Designing a nanobody against a DUF2750 domain-containing protein

The target is a DUF2750 domain-containing protein from Gammaproteobacteria: MRYTPTESEYAAVPRMSDGERLDYFLTRVFETDEVWFLKNPMRPFERSLGGTIYLPVWPYRRFASEAALEQWQDCVPSSVSLDHYLEIMLAEQVSPGALIEIMPRGEAAGCVITPVRLRSILEAMIDVGSYHLDG

The starting nanobody, numbered sequentially along its chain: QVQLVESGGGLVQSGDSLRLSCTASGRISGFSIMGWYRQAPGKRRELVADIFSAGLTVYADSVKGRFTISRDNTKDTVYLQMNSLKPEDTAVYYCNAYRSGDAAEYWGKGTQVTVSS

Here is the predicted structure of the unmutated complex.
Amino acid sequence: MRYTPTESEYAAVPRMSDGERLDYFLTRVFETDEVWFLKNPMRPFERSLGGTIYLPVWPYRRFASEAALEQWQDCVPSSVSLDHYLEIMLAEQVSPGALIEIMPRGEAAGCVITPVRLRSILEAMIDVGSYHLDG
Amino acid sequence: QVQLVESGGGLVQSGDSLRLSCTASGRISGFSIMGWYRQAPGKRRELVADIFSAGLTVYADSVKGRFTISRDNTKDTVYLQMNSLKPEDTAVYYCNAYRSGDAAEYWGKGTQVTVSS
Repeated sequence: MRYTPTESEYAAVPRMSDGERLDYFLTRVFETDEVWFLKNPMRPFERSLGGTIYLPVWPYRRFASEAALEQWQDCVPSSVSLDHYLEIMLAEQVSPGALIEIMPRGEAAGCVITPVRLRSILEAMIDVGSYHLDG
Repeated sequence: QVQLVESGGGLVQSGDSLRLSCTASGRISGFSIMGWYRQAPGKRRELVADIFSAGLTVYADSVKGRFTISRDNTKDTVYLQMNSLKPEDTAVYYCNAYRSGDAAEYWGKGTQVTVSS
């Protein structure tokens, strides 16, 4: 089981479309059982753009760590298991109306998804066993 | 404003096949996810299948192996091939499109699929 991006994957991230970012995030968090986010310093980090709240997430520590060092220097990278993410974070710790921001780059919100939609997708992936980890 | 237009629903017998299609009007390309949901009377709307722009597909367990979702990105059209239909597949099927750049979500008006035993 791999817990870091390959160098090829890392080099490709800047050019990923929104759809590619979403696919990459979903397949990798299902594979690793880790959802990476930032804490500031004791709560999940959320940012506001244009009156909308976003919570950034990443599939690997390396991406979250770089985001903290480069953009959000008061934050520290943290992770939870996929089950904890679904049952606790999405249900209880995301601010009302906030969007999940998938592997953000720069100032603009790029690839975003609602907590309800993300939960639905992840639950379906778990139920069909398409991404089970014993391979 | 994007509108989604479904077609292909109808009344069929158990074991039959149907193919649904959904085309976006207003020509907004770049949907990150297109998919199908369904709602039977007295039940909540449920996911049937999603197809992502990069090729990932996700199916509800109840339809896996019987239904196939596909997407023609040049026409902004999604298809649902429904094989081995069962009475429990009876529902209104809704096309859905999701653009992740701004979290925009669009729904069709639905098409009825009725499977008699």

All structures here are modeled, and the binding outcomes are predictions drawn from them rather than measurements.

Mutant 1. With Thr57→Lys, the binder's predicted hold on the target is about unchanged. Thr57, in CDR2, only grazes target Tyr131, whereas the lysine pairs backbones with target His132 and forms a salt bridge with Asp134. These contacts bring no clear benefit, so the starting design remains the current lead.

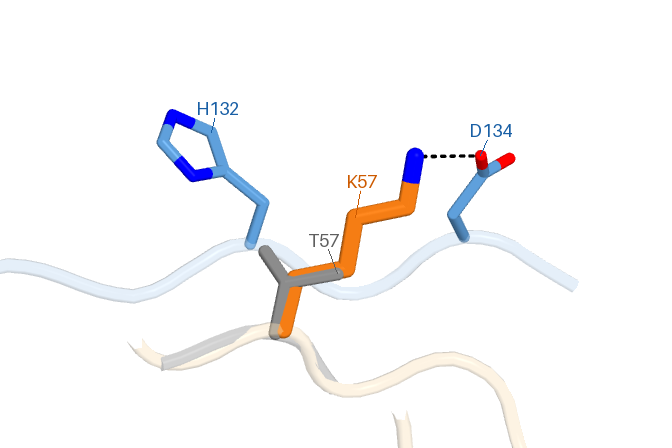
Thr57→Lys beside target His132 and Asp134, with the old side chain gray, the new one orange and target residues blue. Throughout, dashed lines are the polar contacts of just the one model drawn; some don't hold up in repeat predictions, and the text doesn't count them.

Mutant 2. For Ile33→Glu + Ala54→Arg, modeled binding deteriorates relative to the current lead. Ile33, in CDR1, rests against target Leu22 and Arg117, and Ala54, in CDR2, against target Glu20 and Asp23. The new charges look complementary, yet the mutant has no reliable bound structure, and neither edit can be blamed alone.

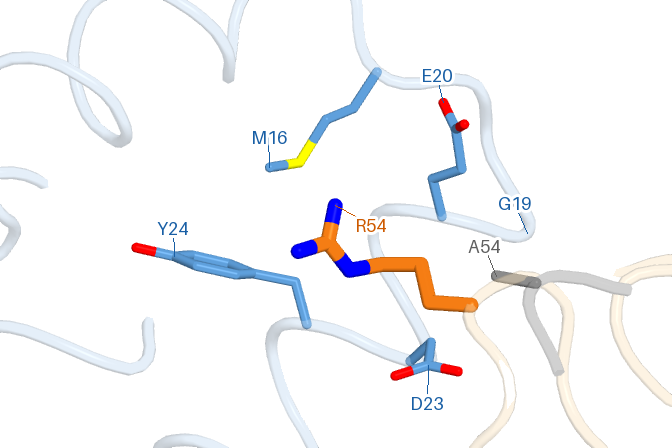
Ala54→Arg with target Gly19, Glu20 and Asp23.

Mutant 3. Predicted affinity for Ser100→Met goes down sharply. Ser100, in CDR3, lies against target Cys111 and shares a backbone hydrogen bond with Val112. The mutant cannot be placed with confidence; the closely paired backbones probably leave too little room for methionine.

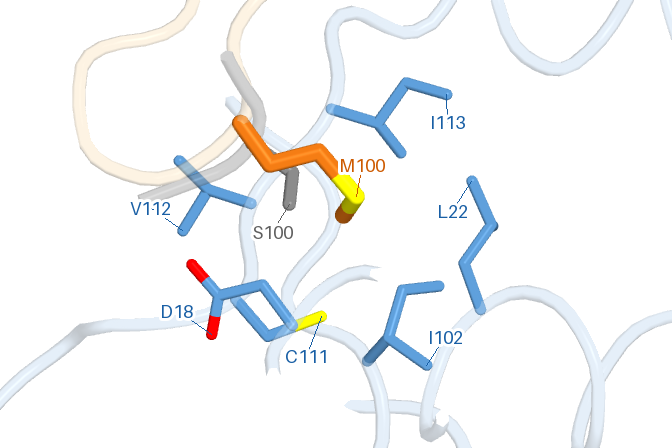
Ser100→Met among target Asp18, Leu22, Cys111 and Val112.

Mutant 4. Under Leu56→Asn, the interface is expected to become much weaker. This CDR2 leucine nestles against target Leu26 and Tyr131 while its backbone hydrogen-bonds to Asp23. The mutant's contacts are uncertain, but a polar amide is plausibly a poor match for that hydrophobic patch.

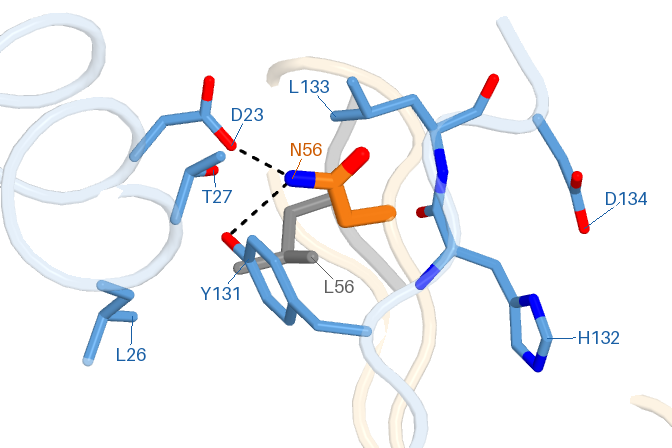
Leu56→Asn with target Asp23, Leu26 and Tyr131.

Mutant 5. The binder bearing Tyr98→Trp + Ala103→Val is predicted to stick less well than the current lead. In CDR3, Tyr98 hydrogen-bonds to the target backbone at Val112 and Thr114 and leans on Ile113, while Ala103 touches target Leu99. No dependable complex emerges, and either larger side chain might crowd its site.

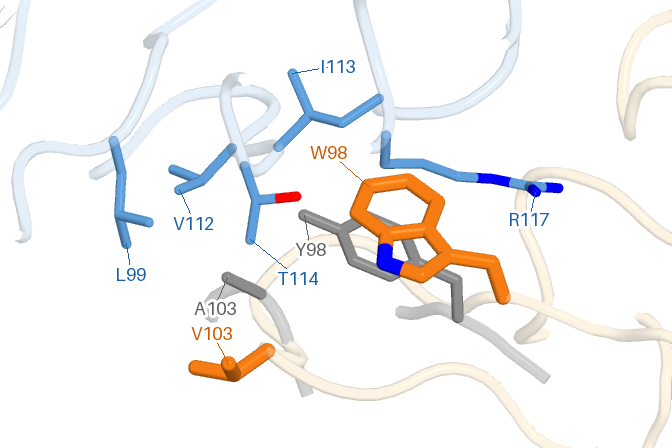
Tyr98→Trp + Ala103→Val near target Leu99, Val112, Ile113 and Thr114.

Mutant 6. With Leu56→Phe, the binder's computed hold is far weaker. Phenylalanine keeps the hydrophobic character suited to target Leu26 and Tyr131, yet yields no trustworthy binding geometry. Together with the asparagine result, this suggests that leucine's size and shape matter as well.

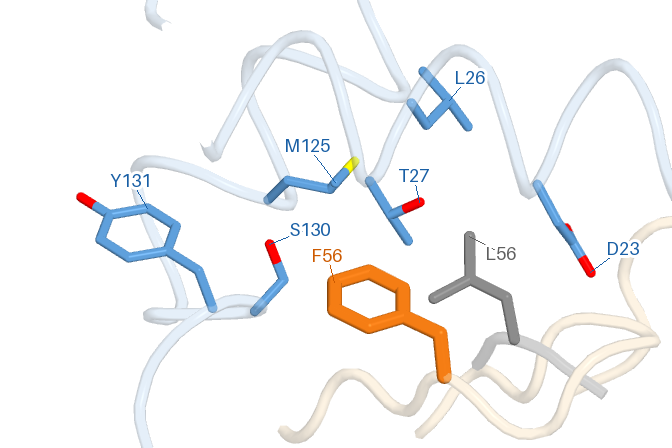
Leu56→Phe among target Leu26, Met125 and Tyr131.

Mutant 7. For Ser100→Ala + Gly101→Arg, predicted binding improves greatly, and this mutant becomes the current lead. Ala100 keeps serine's contacts with target Cys111 and Val112, adds packing against Asp18 and Leu22, and hydrogen-bonds through its backbone to Asp18. Arg101 retains glycine's backbone bond to target Asp18 and now lies against it, while binder Ser32 gains a hydrogen bond to the same residue. A snug methyl group and a positive charge near the aspartate may both help, apparently outweighing lost contacts such as Tyr98's bond to target Thr114.

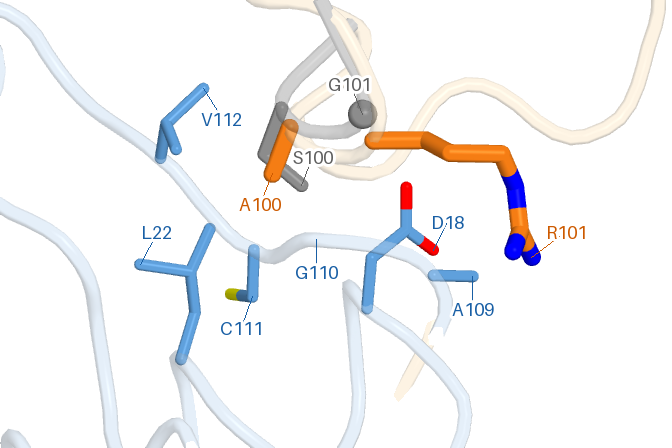
Ser100→Ala + Gly101→Arg with target Asp18, Leu22, Cys111 and Val112.

Mutant 8. Predicted affinity for Gly55→Ser + Arg101→Met falls steeply. Binder position 55, in CDR2, only skims the target before and after. Met101 keeps the backbone bond to target Asp18 but loses arginine's packing and charge, and binder Ser32 and Ala100 lose their bonds to that aspartate. This points toward the loss of arginine, although the edits are not tested separately.

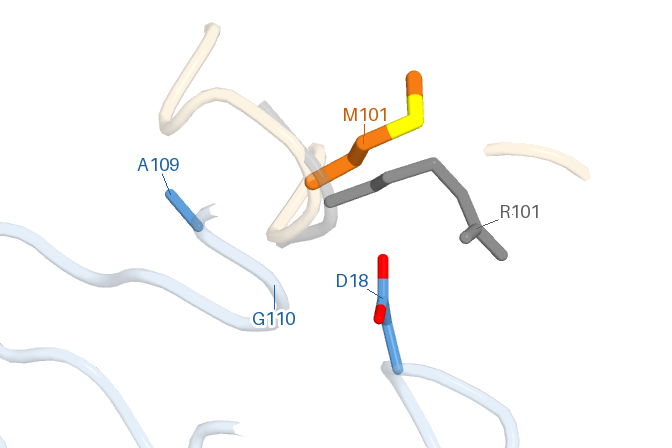
Arg101→Met beside target Asp18, Ala109 and Gly110.

Mutant 9. Under Gly55→Thr, the modeled interface becomes neither clearly stronger nor weaker. Where glycine makes only glancing contact, threonine hydrogen-bonds through its backbone to target Asp23 and Asp134 and sits against Leu133 and Asp134. A side chain seems tolerated here, but the edit is not kept.

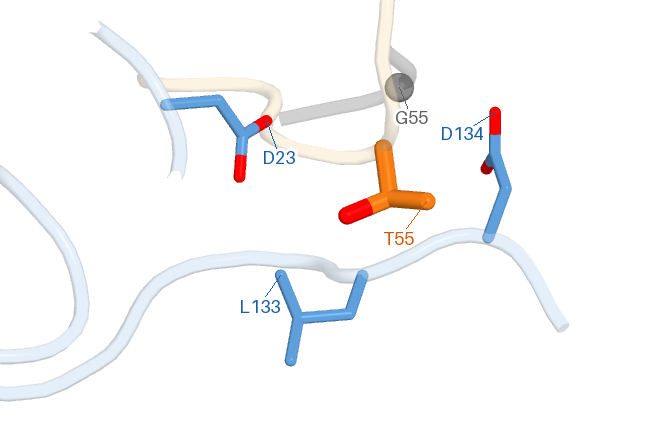
Gly55→Thr with target Asp23, Leu133 and Asp134.

Mutant 10. The binder bearing Ser32→Gly + Asp50→Thr + Tyr98→Glu is expected to stick far worse than the current lead. The edits remove the hydroxyl that bonds to target Asp18, the CDR2 carboxylate that pairs with target Arg117, and the ring that covers target Ile113 and Arg117. Any of these losses could matter, and the mutant's placement is unresolved.

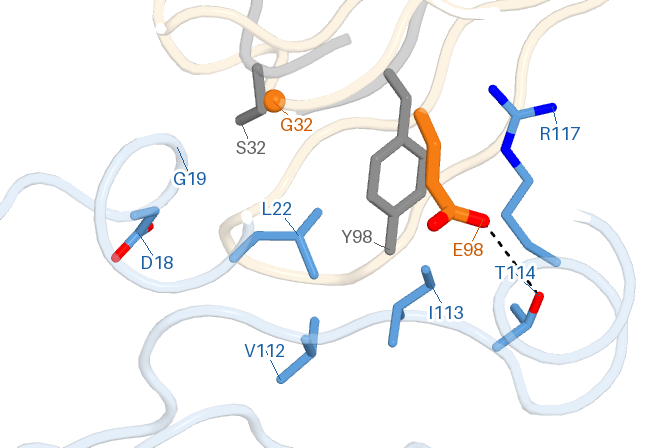
Ser32→Gly + Tyr98→Glu with target Asp18, Ile113 and Arg117.

Mutant 11. With Ala100→Pro + Glu105→Arg, the predicted hold is weaker, and the binder docks differently. Pro100 meets target Asp23 and Leu26 instead of pairing with Val112. Glu105, in CDR3, forms a salt bridge with target Arg117, whereas Arg105 merely brushes target Ser130. Proline's missing amide hydrogen and the reversed charge could each disfavor the original arrangement.

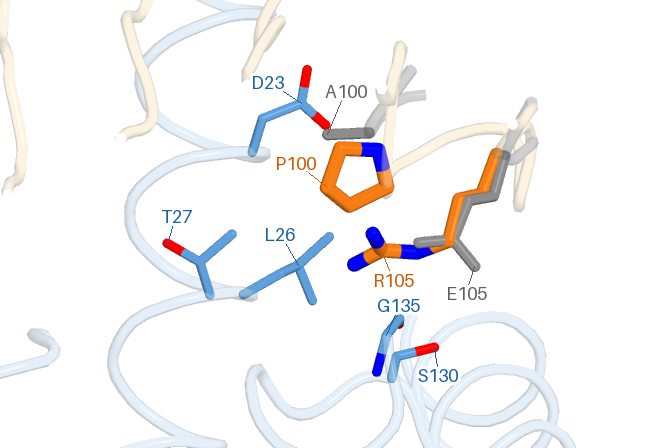
Ala100→Pro + Glu105→Arg near target Asp23, Leu26 and Ser130, with the old binder laid onto the new pose.

Mutant 12. For Ile33→Ala, computed binding stays roughly level with the current lead, which is retained. Alanine gives up isoleucine's contact with target Leu22, while binder Ala103 regains a contact with target Leu99. The larger side chain appears dispensable.

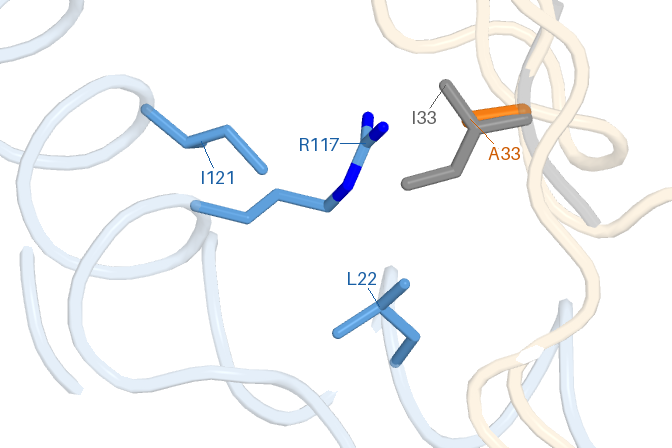
Ile33→Ala with target Leu22, Arg117 and Ile121.

Mutant 13. Predicted affinity for Ser32→Asp + Tyr59→His + Glu105→Gln goes up, making this the current lead. Asp32, in CDR1, trades serine's bond to target Asp18 for one to the Gly19 backbone, at the price of bringing like charges together. Binder position 59, in CDR2, stays marginal, and Gln105 replaces the salt bridge to target Arg117 with a hydrogen bond. Framework Tyr37 and Leu47 gain packing against target Arg117 and Ser120, respectively, while CDR3 loses backbone bonds to target Asp18. These mixed changes do not clearly explain the gain.

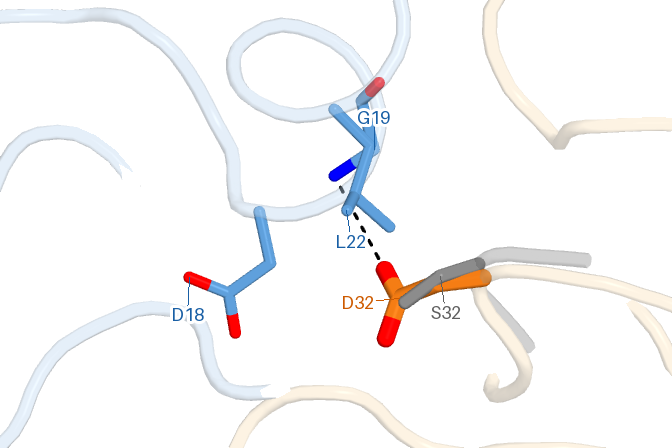
Ser32→Asp beside target Asp18, Gly19 and Leu22.

Mutant 14. Under Asn96→His + Tyr98→Asp, the interface is predicted to weaken severely. Asn96, in CDR3, hydrogen-bonds to target Arg117, while Tyr98 lies across target Ile113 and Arg117 and bonds to the nearby backbone. The new contacts cannot be assigned reliably, but aspartate is probably too short and polar to replace the ring, and histidine may also fit poorly.

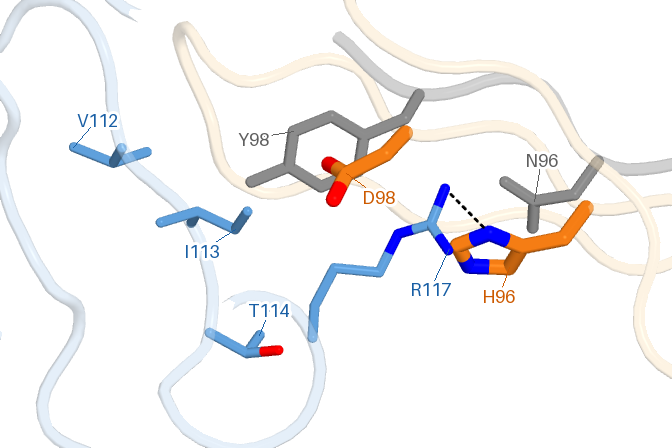
Asn96→His + Tyr98→Asp with target Val112, Ile113 and Arg117.

Mutant 15. The binder bearing Thr57→Ile is predicted to stick better than the current lead and replaces it. Threonine has no lasting contact here, whereas isoleucine pairs backbones with target His132 and rests against Asp134. Binder Gly55 gains backbone bonds to target Asp23 and Asp134, and Leu56 gains contact with target Tyr131. Lysine makes the same His132 bond without benefit in mutant 1, so the advantage may come from isoleucine's preference for an extended backbone or from the intervening edits.

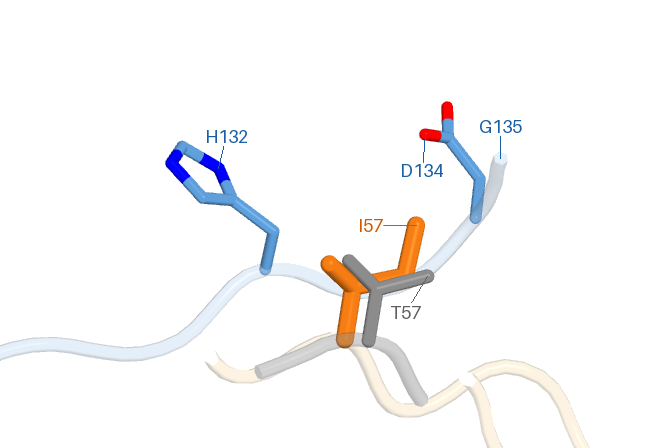
Thr57→Ile beside target His132, Asp134 and Gly135.

Mutant 16. With Ser53→Tyr, the binder's modeled hold is weaker. Ser53, in CDR2, scarcely reaches target Gly19, and tyrosine finds no stable partner on the target. The contacts do not account for the decline.

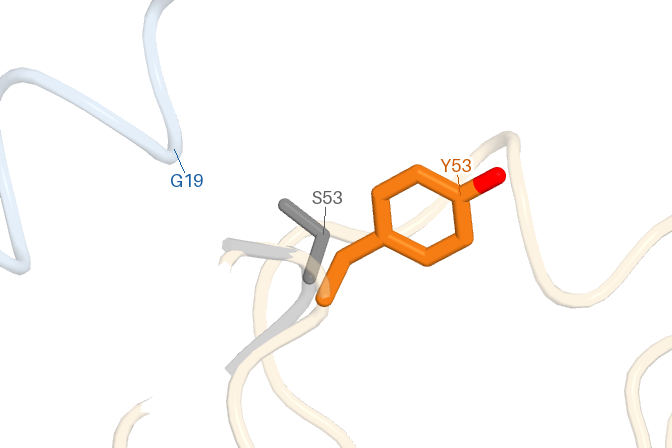
Ser53→Tyr near target Gly19.

Mutant 17. For Phe52→Ile + Ile57→Ser + Ala100→Tyr, predicted binding deteriorates greatly. Phe52, in CDR2, sits among target Leu22, Leu26 and Ile121, while Ile57 and Ala100 pair with the target backbone. No credible complex is obtained. Crowding at position 100 would agree with the methionine result, but lost CDR2 packing could contribute too.

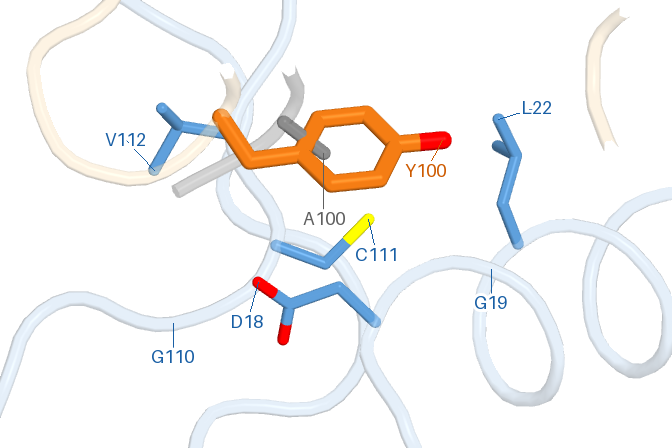
Ala100→Tyr among target Asp18, Leu22, Cys111 and Val112.

The best design is mutant 15, which carries Ser32→Asp + Thr57→Ile + Tyr59→His + Ser100→Ala + Gly101→Arg + Glu105→Gln and is predicted to bind far better than the start: QVQLVESGGGLVQSGDSLRLSCTASGRISGFDIMGWYRQAPGKRRELVADIFSAGLIVHADSVKGRFTISRDNTKDTVYLQMNSLKPEDTAVYYCNAYRARDAAQYWGKGTQVTVSS

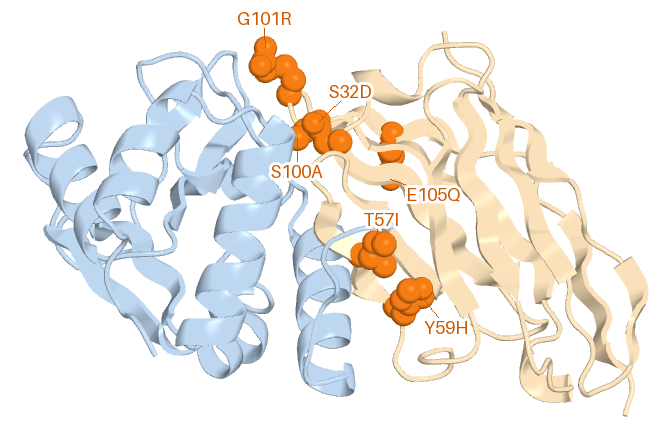
The final complex, with the target pale blue, the binder pale orange and side chains that differ from the start as orange spheres.

The predictions favor a binder that covers the target's helices with well-fitted hydrophobic side chains and pairs backbones with its loops. In CDR2, that means leucine at 56 against target Leu26 and Tyr131, and isoleucine at 57 alongside target His132 and Asp134. In CDR3, they favor a small residue at 100 next to target Cys111 and Val112, with arginine at 101, which forms a salt bridge with target Asp18 in the final model.

Binder Tyr37, Asp50, Asn96, Tyr98 and Gln105 surround target Arg117 with acidic, polar and aromatic groups, and binder Phe52 covers a hydrophobic patch. These seem worth preserving, although none is tested alone. Asp32, His59 and Gln105 are supported only as a set, while binder positions 33 and 55 tolerate alanine and threonine, respectively.

The predictions disfavor asparagine or phenylalanine at 56, bulk at 100, tyrosine at 53, and every tested combination that replaces Tyr98. An added salt bridge or hydrogen bond does not by itself ensure better predicted binding.